A minibinder for a Shewanella chalcone isomerase family protein

The target, a chalcone isomerase family protein from Shewanella, has this sequence: MKVYTLLLCIVLTPLSVSSAQFERDLIEKEQVNVNLLQVYDNKHIELQMVGEADMDLLWFSIYSARLMSVDGDYQNSQLPLKLEIQYHRDIEAEDLIEATVDQWQHIGIANQDIPRLQQQIEQAWPDVKEGDKLSFMMHSDDLGQFYYNDKPLPIIEEPGFSKAFLGIWLSEQTSRPELREQLIGANK

The starting binder is: QKKKASREEQRATARRLVEILRSRPINESERKFLEALEEFLSSENPEDDDKKLFRVIFKYGFDFLNQ

A model of the two together, with the target as the first chain:
């Protein structure tokens, strides 16, 4: 079931309402989402660590990750939810994007949805260097934002993007279930 | 910081992986991974080996290593 598709279809205007009224309702909802993100930024919401893990491939240390939430609990978490990744080596943006798309396929994101999700990161993500931090704040299944070394990148409002992106680490279908358990605090 | 595996430990791991990959049918990604491991084992330049091998592992070895 595509919850974010249902969110887009939940614009609750009567079908007999004119196209202009429907478009105004959609614009108003989009402005509310942008204002909500600005409120969270201005409040300086202090998140608590839920768990942390290292991502290694053979003897290569790739990155360290931390999952953070409002109260430090994943099971009971309120949004926002933040994943912080600190890279331990240089990786080109193209390779990060390819790996992300591969992992979306692995966790079962529908192939017809992947191109629109991929478009969100394709022009936004930089190459990363050893020591760089790339973080993602999820405000809803459809609303989120990346930070590169704590500097905000463009806001992403795309049905299902935030859920799909964090699903790479947090879905039960993740390719790294031990990493997931460490990030969500299940081993504690 | 984690202790870095020695060059000999790295080569021993690579040899074990080559044995595993050669012991059964493999797909195209695994074949590229196997080729990179064999190049790593035959190489004389450790720093170039690390860069080349990492990119191949990151691109083609991920599914195999995460089984």
């Amino acid at each position: 079931m595509k919850v974010y598709t249902l969110l887009l279809c939940i614009v609750l205007t009567p079908l007999s309402v004119s196209s202009a009224q429907f478009e105004r309702d959609l614009i108003e909802k989009e402005q509310v989402n942008v204002n909500l993100l600005q409120v969270y930024d201005n409040k300086h919401i202090e998140l608590q660590m839920v768990g942390e893990a290292d991502m290694d491939l053979l003897w290569f240390s790739i990155y360290s990750a931390r999952l953070m939430s409002v109260d430090g609990d994943y099971q009971n978490s309120q949004l926002p939810l933040k994943l912080e990744i600190q890279y331990h080596r240089d990786i080109e943006a193209e390779d990060l994007i390819e790996a992300t798309v591969d992992q979306w396929q692995h966790i079962g994101i529908a192939n017809q949805d992947i191109p629109r999700l991929q478009q969100q990161i394709e022009q936004a993500w930089p190459d990363v260097k050893e020591g760089d931090k790339l973080s993602f704040m999820m405000h809803s299944d459809d609303l989120g934002q990346f930070y590169y070394n704590d500097k905000p990148l463009p806001i992403i409002e795309e049905p299902g993007f935030s859920k799909a992106f964090l699903g790479i680490w947090l879905s039960e279908q993740t390719s790294r279930p031990e990493l997931r358990e460490q990030l969500i605090g299940a081993n504690k | 910081q984690k202790k870095k595996a020695s060059r000999e430990e790295q080569r021993a791991t690579a040899r074990r992986l080559v044995e595993i990959l050669r012991s059964r049918p493999i797909n195209e990604s695994e074949r590229k991974f196997l080729e990179a491991l064999e190049e790593f084992l035959s190489s004389e330049n450790p720093e170039d080996d690390d860069k080349k091998l990492f990119r191949v592992i990151f691109k083609y070895g991920f599914d195999f290593l995460n089984q």

The target site includes a strand-and-loop stretch from Met55 to Ile62, a loop from Arg89 to Ile91, a helical face from Asp95 to His106, and Ser175 and Arg176 in another loop. The binder meets it mainly through helix 3. All structures and outcomes here are computed, and none has been checked by experiment.

Each variant is compared with the template, the best design so far. Replacements are always in the binder, and target residues are identified as such.

What does R55K+N66E do, given that Arg55 forms salt bridges with target Glu92 and Asp95, and Asn66 hydrogen-bonds to target Arg176?

Result: Predicted binding is essentially unchanged, and the template stays. Lysine keeps the positive charge and both bridges, while Glu66 hydrogen-bonds to target Ser175 instead.

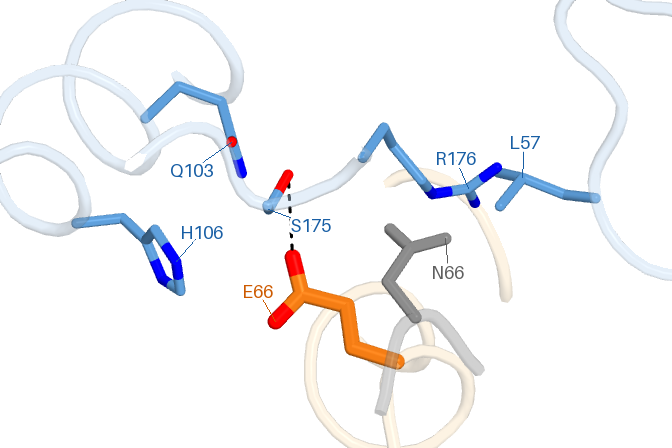
N66E near target Ser175 and Arg176, with the old side chain gray, the new one orange and target residues blue. Here and below, any dashes link polar atoms that lie close in one sampled model; only those that persist from model to model count as bonds in the text.

Lys2, in a loop, pairs with target Asp54 and Asp56, while Phe54 lies against target Phe60, Ile62, Arg89 and Ile91. How does K2P+F54M fare?

Result: The pair is predicted to be tolerated but is not adopted. Pro2 makes no lasting contact, suggesting those salt bridges are dispensable. Met54 keeps all its partners except target Ile91.

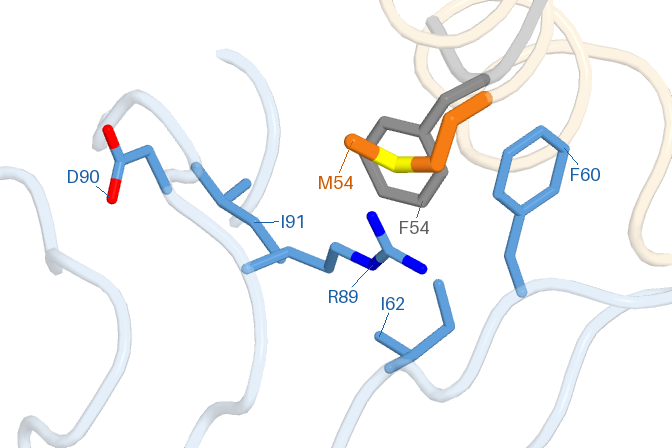
F54M with target Phe60, Ile62, Arg89 and Ile91.

Ala5 only grazes target Trp59, and Lys59 forms a salt bridge with target Glu98. What follows from A5P+K59L?

Result: Predicted affinity increases, and this variant becomes the template. Pro5 rests on target Trp59, and Leu59 against target Asp95 and Glu98. The added packing may outweigh the lost bridges, including that from Arg55 to target Glu92.

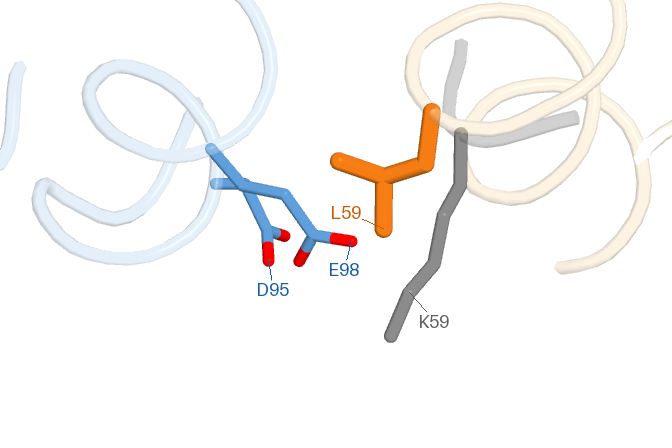
K59L beside target Asp95 and Glu98.

What about P5A+N66T, which alters the proline on target Trp59 and the asparagine bonded to target Arg176?

Result: The variant ranks about level, so the template keeps Pro5. Ala5 hardly reaches the tryptophan, and Thr66 touches the arginine without a hydrogen bond. This hints that K59L supplied most of the previous gain.

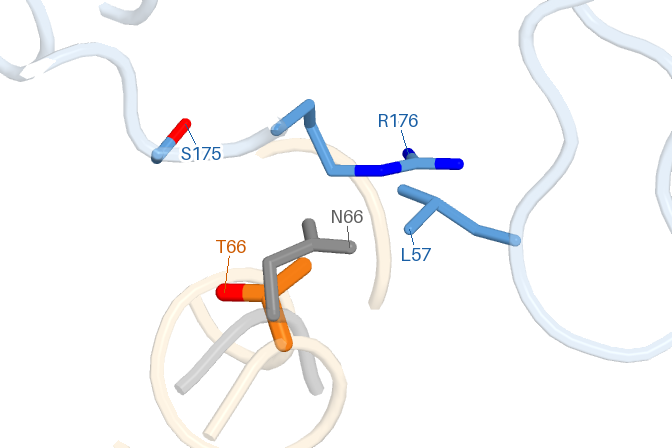
N66T near target Ser175 and Arg176.

Leu53 sits on target Trp59 and Phe60, and Phe54 spans target Phe60, Ile62, Arg89 and Ile91. What happens with L53F+F54N?

Result: The modelled interface deteriorates sharply, with no reliable placement of the binder. Crowding at 53 or a small polar group at 54 could be responsible.

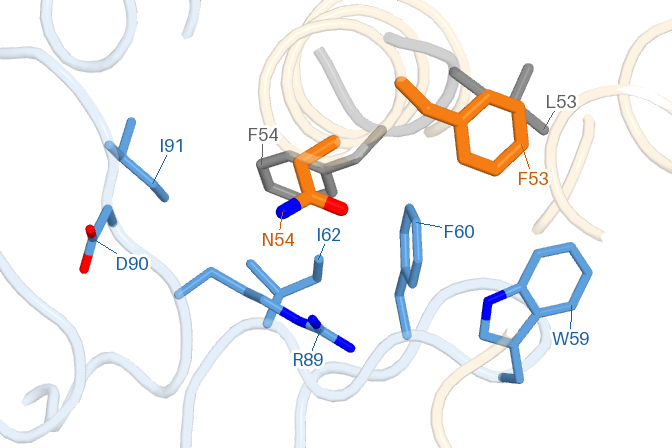
L53F+F54N with target Trp59, Phe60, Ile62 and Arg89.

How does F62Y+N66G compare, when Phe62 contacts target Met55, Leu57, Gln103 and Arg176, and Asn66 bonds to that same arginine?

Result: Predicted binding holds steady, and the template stands. Tyr62 keeps those contacts and adds a hydrogen bond from its backbone to target Arg176. Gly66 scarcely touches anything, so a side chain there seems optional.

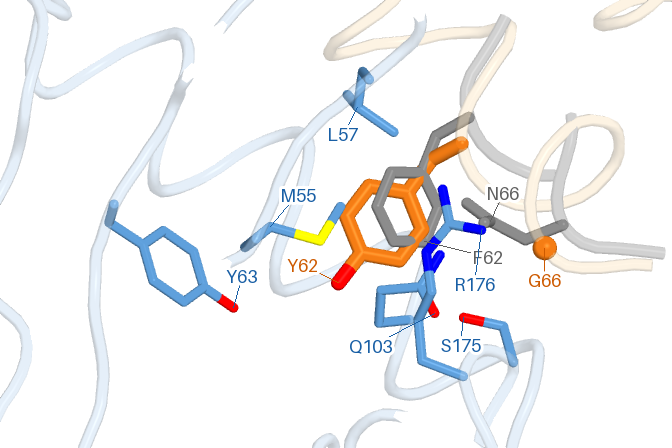
F62Y+N66G with target Met55, Leu57, Gln103 and Arg176.

F54V+L65Y changes the ring lying across target Phe60, Ile62, Arg89 and Ile91, and a leucine on target Leu57 and Leu58. Where does it rank?

Result: It ranks lower. Val54 no longer reaches target Ile62 or Ile91, Tyr65 loses target Leu57, and Asn66 leaves target Arg176. Thinner packing at either end of the helix may be the cause.

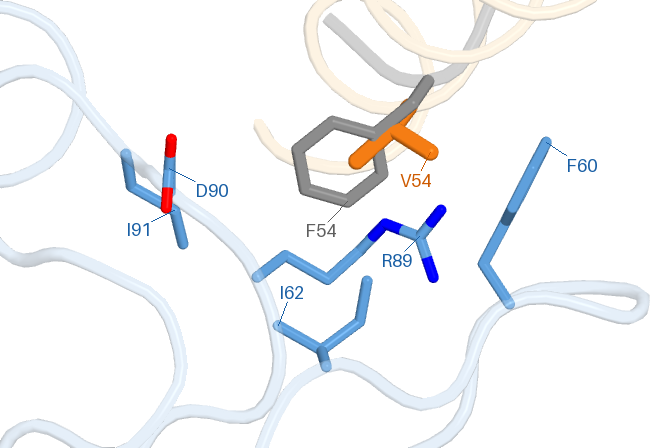
F54V with target Phe60, Ile62, Arg89 and Ile91.

Leu53 touches target Trp59 and Phe60, whereas Asp63 only brushes target Gln103 and His106. What is the effect of L53V+D63H?

Result: Predicted affinity decreases steeply. His63 gains a hydrogen bond to target Asp102, but the shorter Val53 loses target Trp59 and Phe58 loses target Leu96. The lost hydrophobic contacts plausibly matter more.

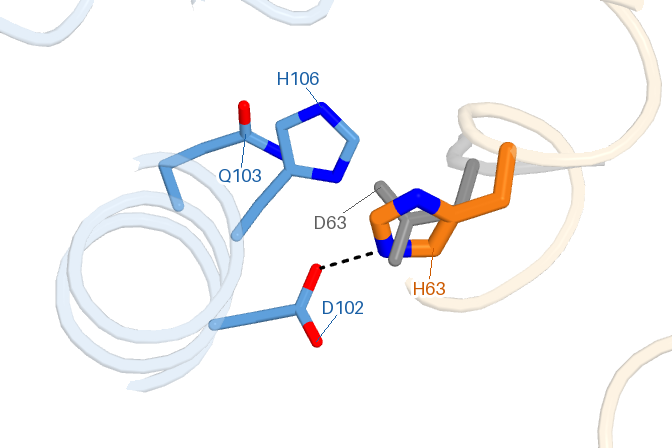
D63H near target Asp102, Gln103 and His106.

Arg55 pairs with target Asp95, and Phe58 nestles among target Ile62, Ile91, Asp95, Leu96 and Ala99. What does R55Q+F58H bring?

Result: The pair is predicted to be severely damaging. Gln55 has no persistent partner, and His58 makes only glancing contacts. Neutral glutamine cannot form the salt bridge, and polar histidine probably suits this largely nonpolar pocket poorly.

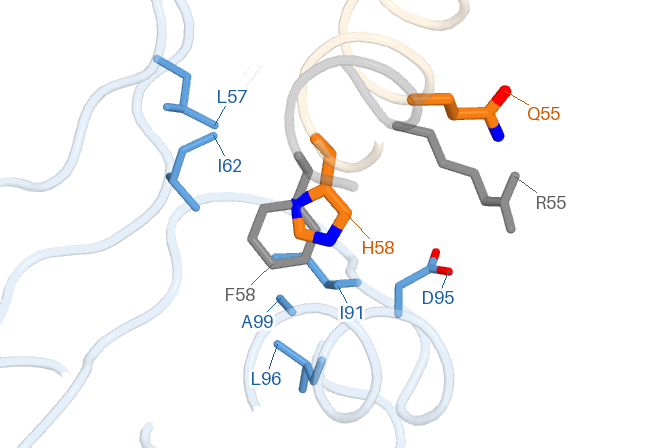
R55Q+F58H with target Ile91, Asp95, Leu96 and Ala99.

How does L53I+F58L fare, replacing the leucine on target Trp59 and Phe60 and the phenylalanine in that pocket?

Result: Predicted binding is reduced. Ile53 retains both partners, but Leu58 touches only target Asp95 and Ala99. Leucine appears too small to reach the pocket's other walls.

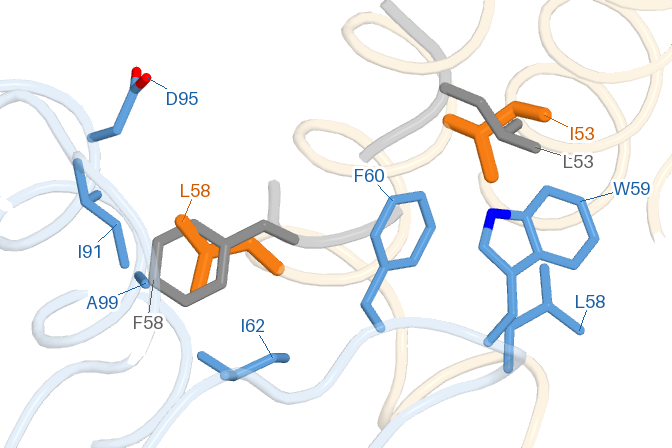
L53I+F58L with target Trp59, Phe60, Ile91 and Ala99.

Phe54 meets target Phe60, Ile62, Arg89 and Ile91, and Phe62 meets target Met55, Leu57, Gln103 and Arg176. What comes of F54Y+F62Q?

Result: The modelled interface improves, and both replacements enter the template. Tyr54 stays on target Phe60 and Arg89 and hydrogen-bonds to the backbone of target Asp90, while Gln62 keeps only target Leu57. The new bond is an attractive explanation, but neither replacement is tested alone.

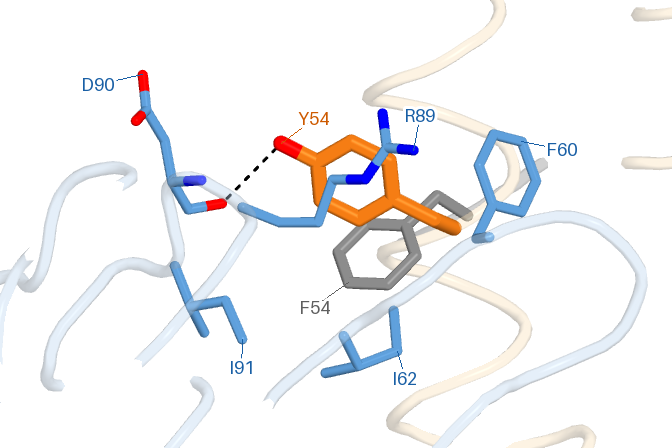
F54Y with target Phe60, Arg89 and Asp90.

Tyr54 now bonds to target Asp90, and Ile57 lies on target Leu57, Leu58 and Phe60. Where does Y54W+I57L rank?

Result: This variant ranks lower. The binder's Leu57 keeps the same partners, and Trp54 adds target Ile91 but loses the hydrogen bond. Extra bulk may be a poor substitute for the hydroxyl.

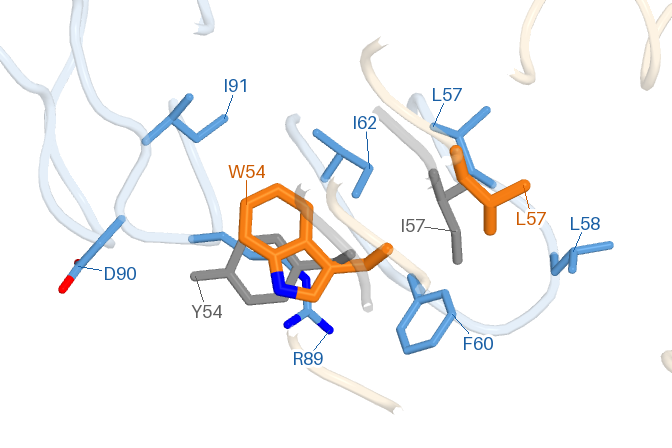
Y54W+I57L with target Leu58, Phe60, Arg89 and Asp90.

What does L53Y+L59P do to a helix with Leu53 on target Trp59 and Phe60, and Leu59 on target Asp95 and Glu98?

Result: It ranks far lower, and no dependable complex emerges. Proline likely disrupts helix 3, and tyrosine may be too bulky at 53.

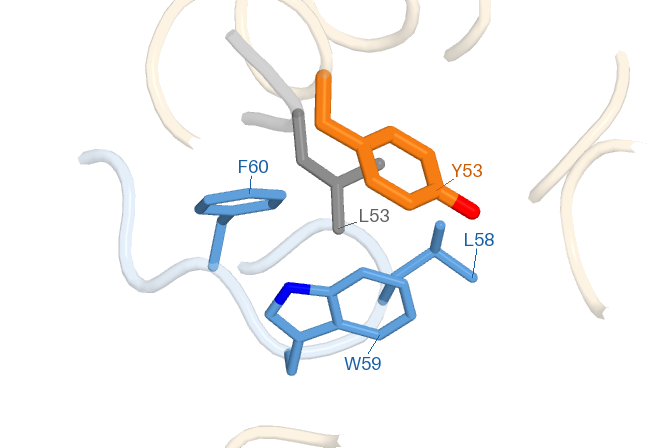
L53Y near target Leu58, Trp59 and Phe60.

Leu17, in helix 1, touches target Leu58, and Tyr54 contacts target Phe60, Arg89 and Asp90. What follows from L17H+Y54L?

Result: Predicted affinity decreases. His17 still meets target Leu58 but is more polar. Leu54 gains target Ile62 yet cannot make the hydrogen bond. Either change could contribute.

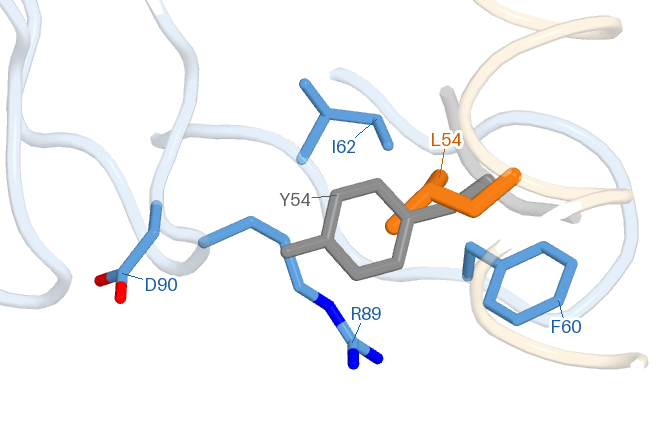
Y54L with target Phe60, Ile62, Arg89 and Asp90.

Gln10 rests on target Trp59, and Phe58 among target Leu57, Ile62, Ile91, Leu96 and Ala99. What happens with Q10V+F58P?

Result: The modelled interface deteriorates badly, leaving the binder's position uncertain. Proline would both vacate the pocket and strain the helix, so little can be inferred about Val10.

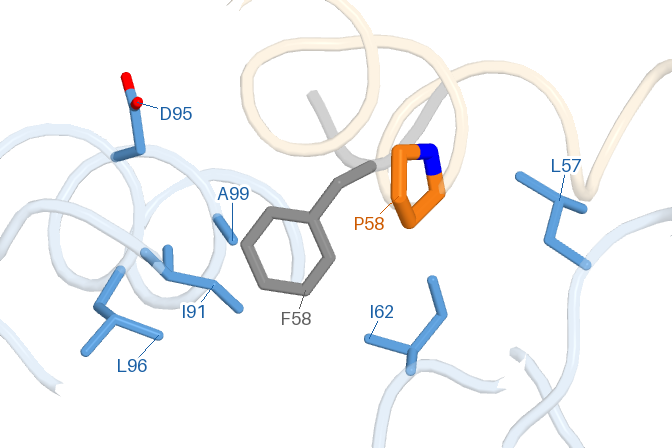
F58P with target Ile62, Ile91, Leu96 and Ala99.

How does Q10L+L59Y compare, changing the glutamine on target Trp59 and the leucine on target Asp95 and Glu98?

Result: Predicted binding is greatly reduced, without a trustworthy bound arrangement. Tyrosine might crowd the target helix, but there are no contacts to settle the cause.

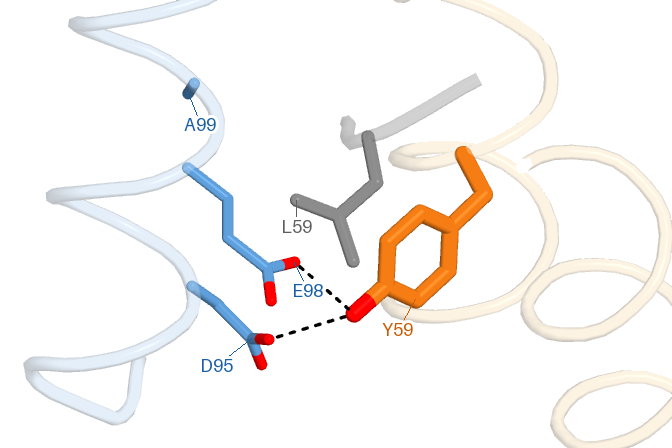
L59Y beside target Asp95, Glu98 and Ala99.

Gln10 contacts target Trp59, and Leu65 contacts target Leu58. What is the effect of Q10E+L65F?

Result: The variant ranks much lower. Both contacts survive, Glu10 adds a salt bridge to target Arg89, and Phe65 adds target Leu57. These contacts do not explain the drop.

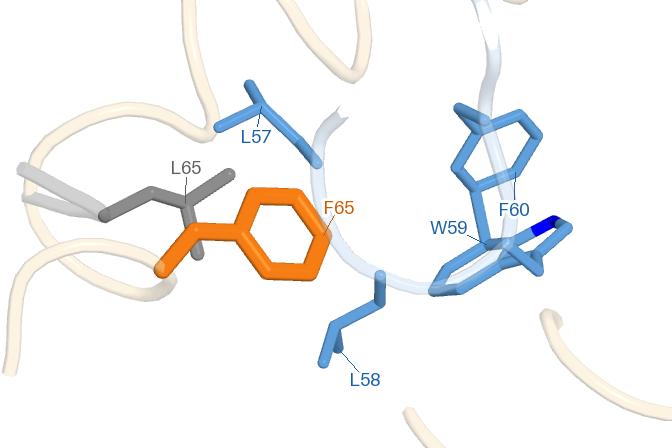
L65F with target Leu57, Leu58, Trp59 and Phe60.

What does L53A+L59I do, with Leu53 on target Trp59 and Phe60, and Leu59 on target Asp95 and Glu98?

Result: Predicted affinity decreases sharply. Ile59 keeps its partners and adds target Ala99, but Ala53 loses target Trp59. Binder Leu17, Phe40 and Asp50 also lose their hold on the same target loop region, suggesting that Leu53 helps seat it.

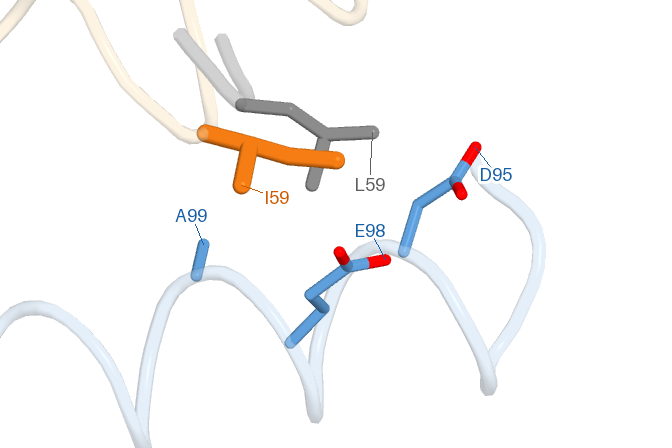
L59I beside target Asp95, Glu98 and Ala99.

The best design overall carries A5P+F54Y+K59L+F62Q and ranks far above the start, with a confidently predicted interface: QKKKPSREEQRATARRLVEILRSRPINESERKFLEALEEFLSSENPEDDDKKLYRVIFLYGQDFLNQ

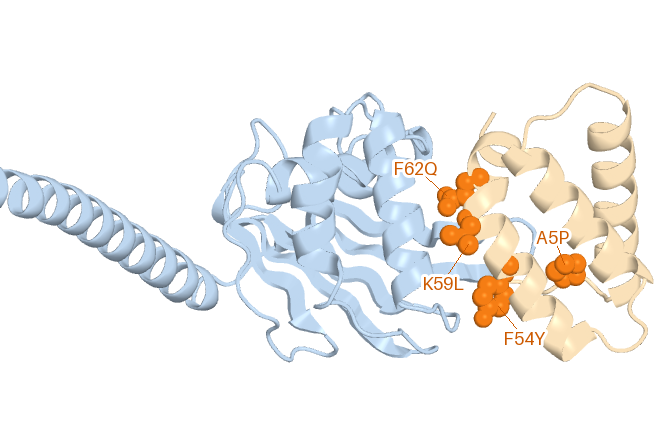
The final complex, with the target pale blue, the binder pale orange and side chains that differ from the start as orange spheres.

The predictions favor hydrophobic cover for target Leu57 through Phe60, provided by binder Leu17, Phe40, Leu53, Ile57 and Leu65, with Gln10 and Thr13 also resting on target Trp59. They favor phenylalanine at 58 in the pocket by target Ile91, Leu96 and Ala99, and tyrosine at 54, whose hydroxyl can reach the backbone of target Asp90. Against the target helix, they favor a positive charge at 55 for target Asp95 and leucine at 59. Binder positions 2, 5, 62 and 66 appear more permissive.

Replacements to avoid include proline within helix 3 and smaller or polar residues at 58. Every variant that alters Gln10, Leu53 or Leu65 also ranks lower, although each carries a second replacement that may share the blame. An added salt bridge or hydrogen bond is no guarantee of better predicted binding.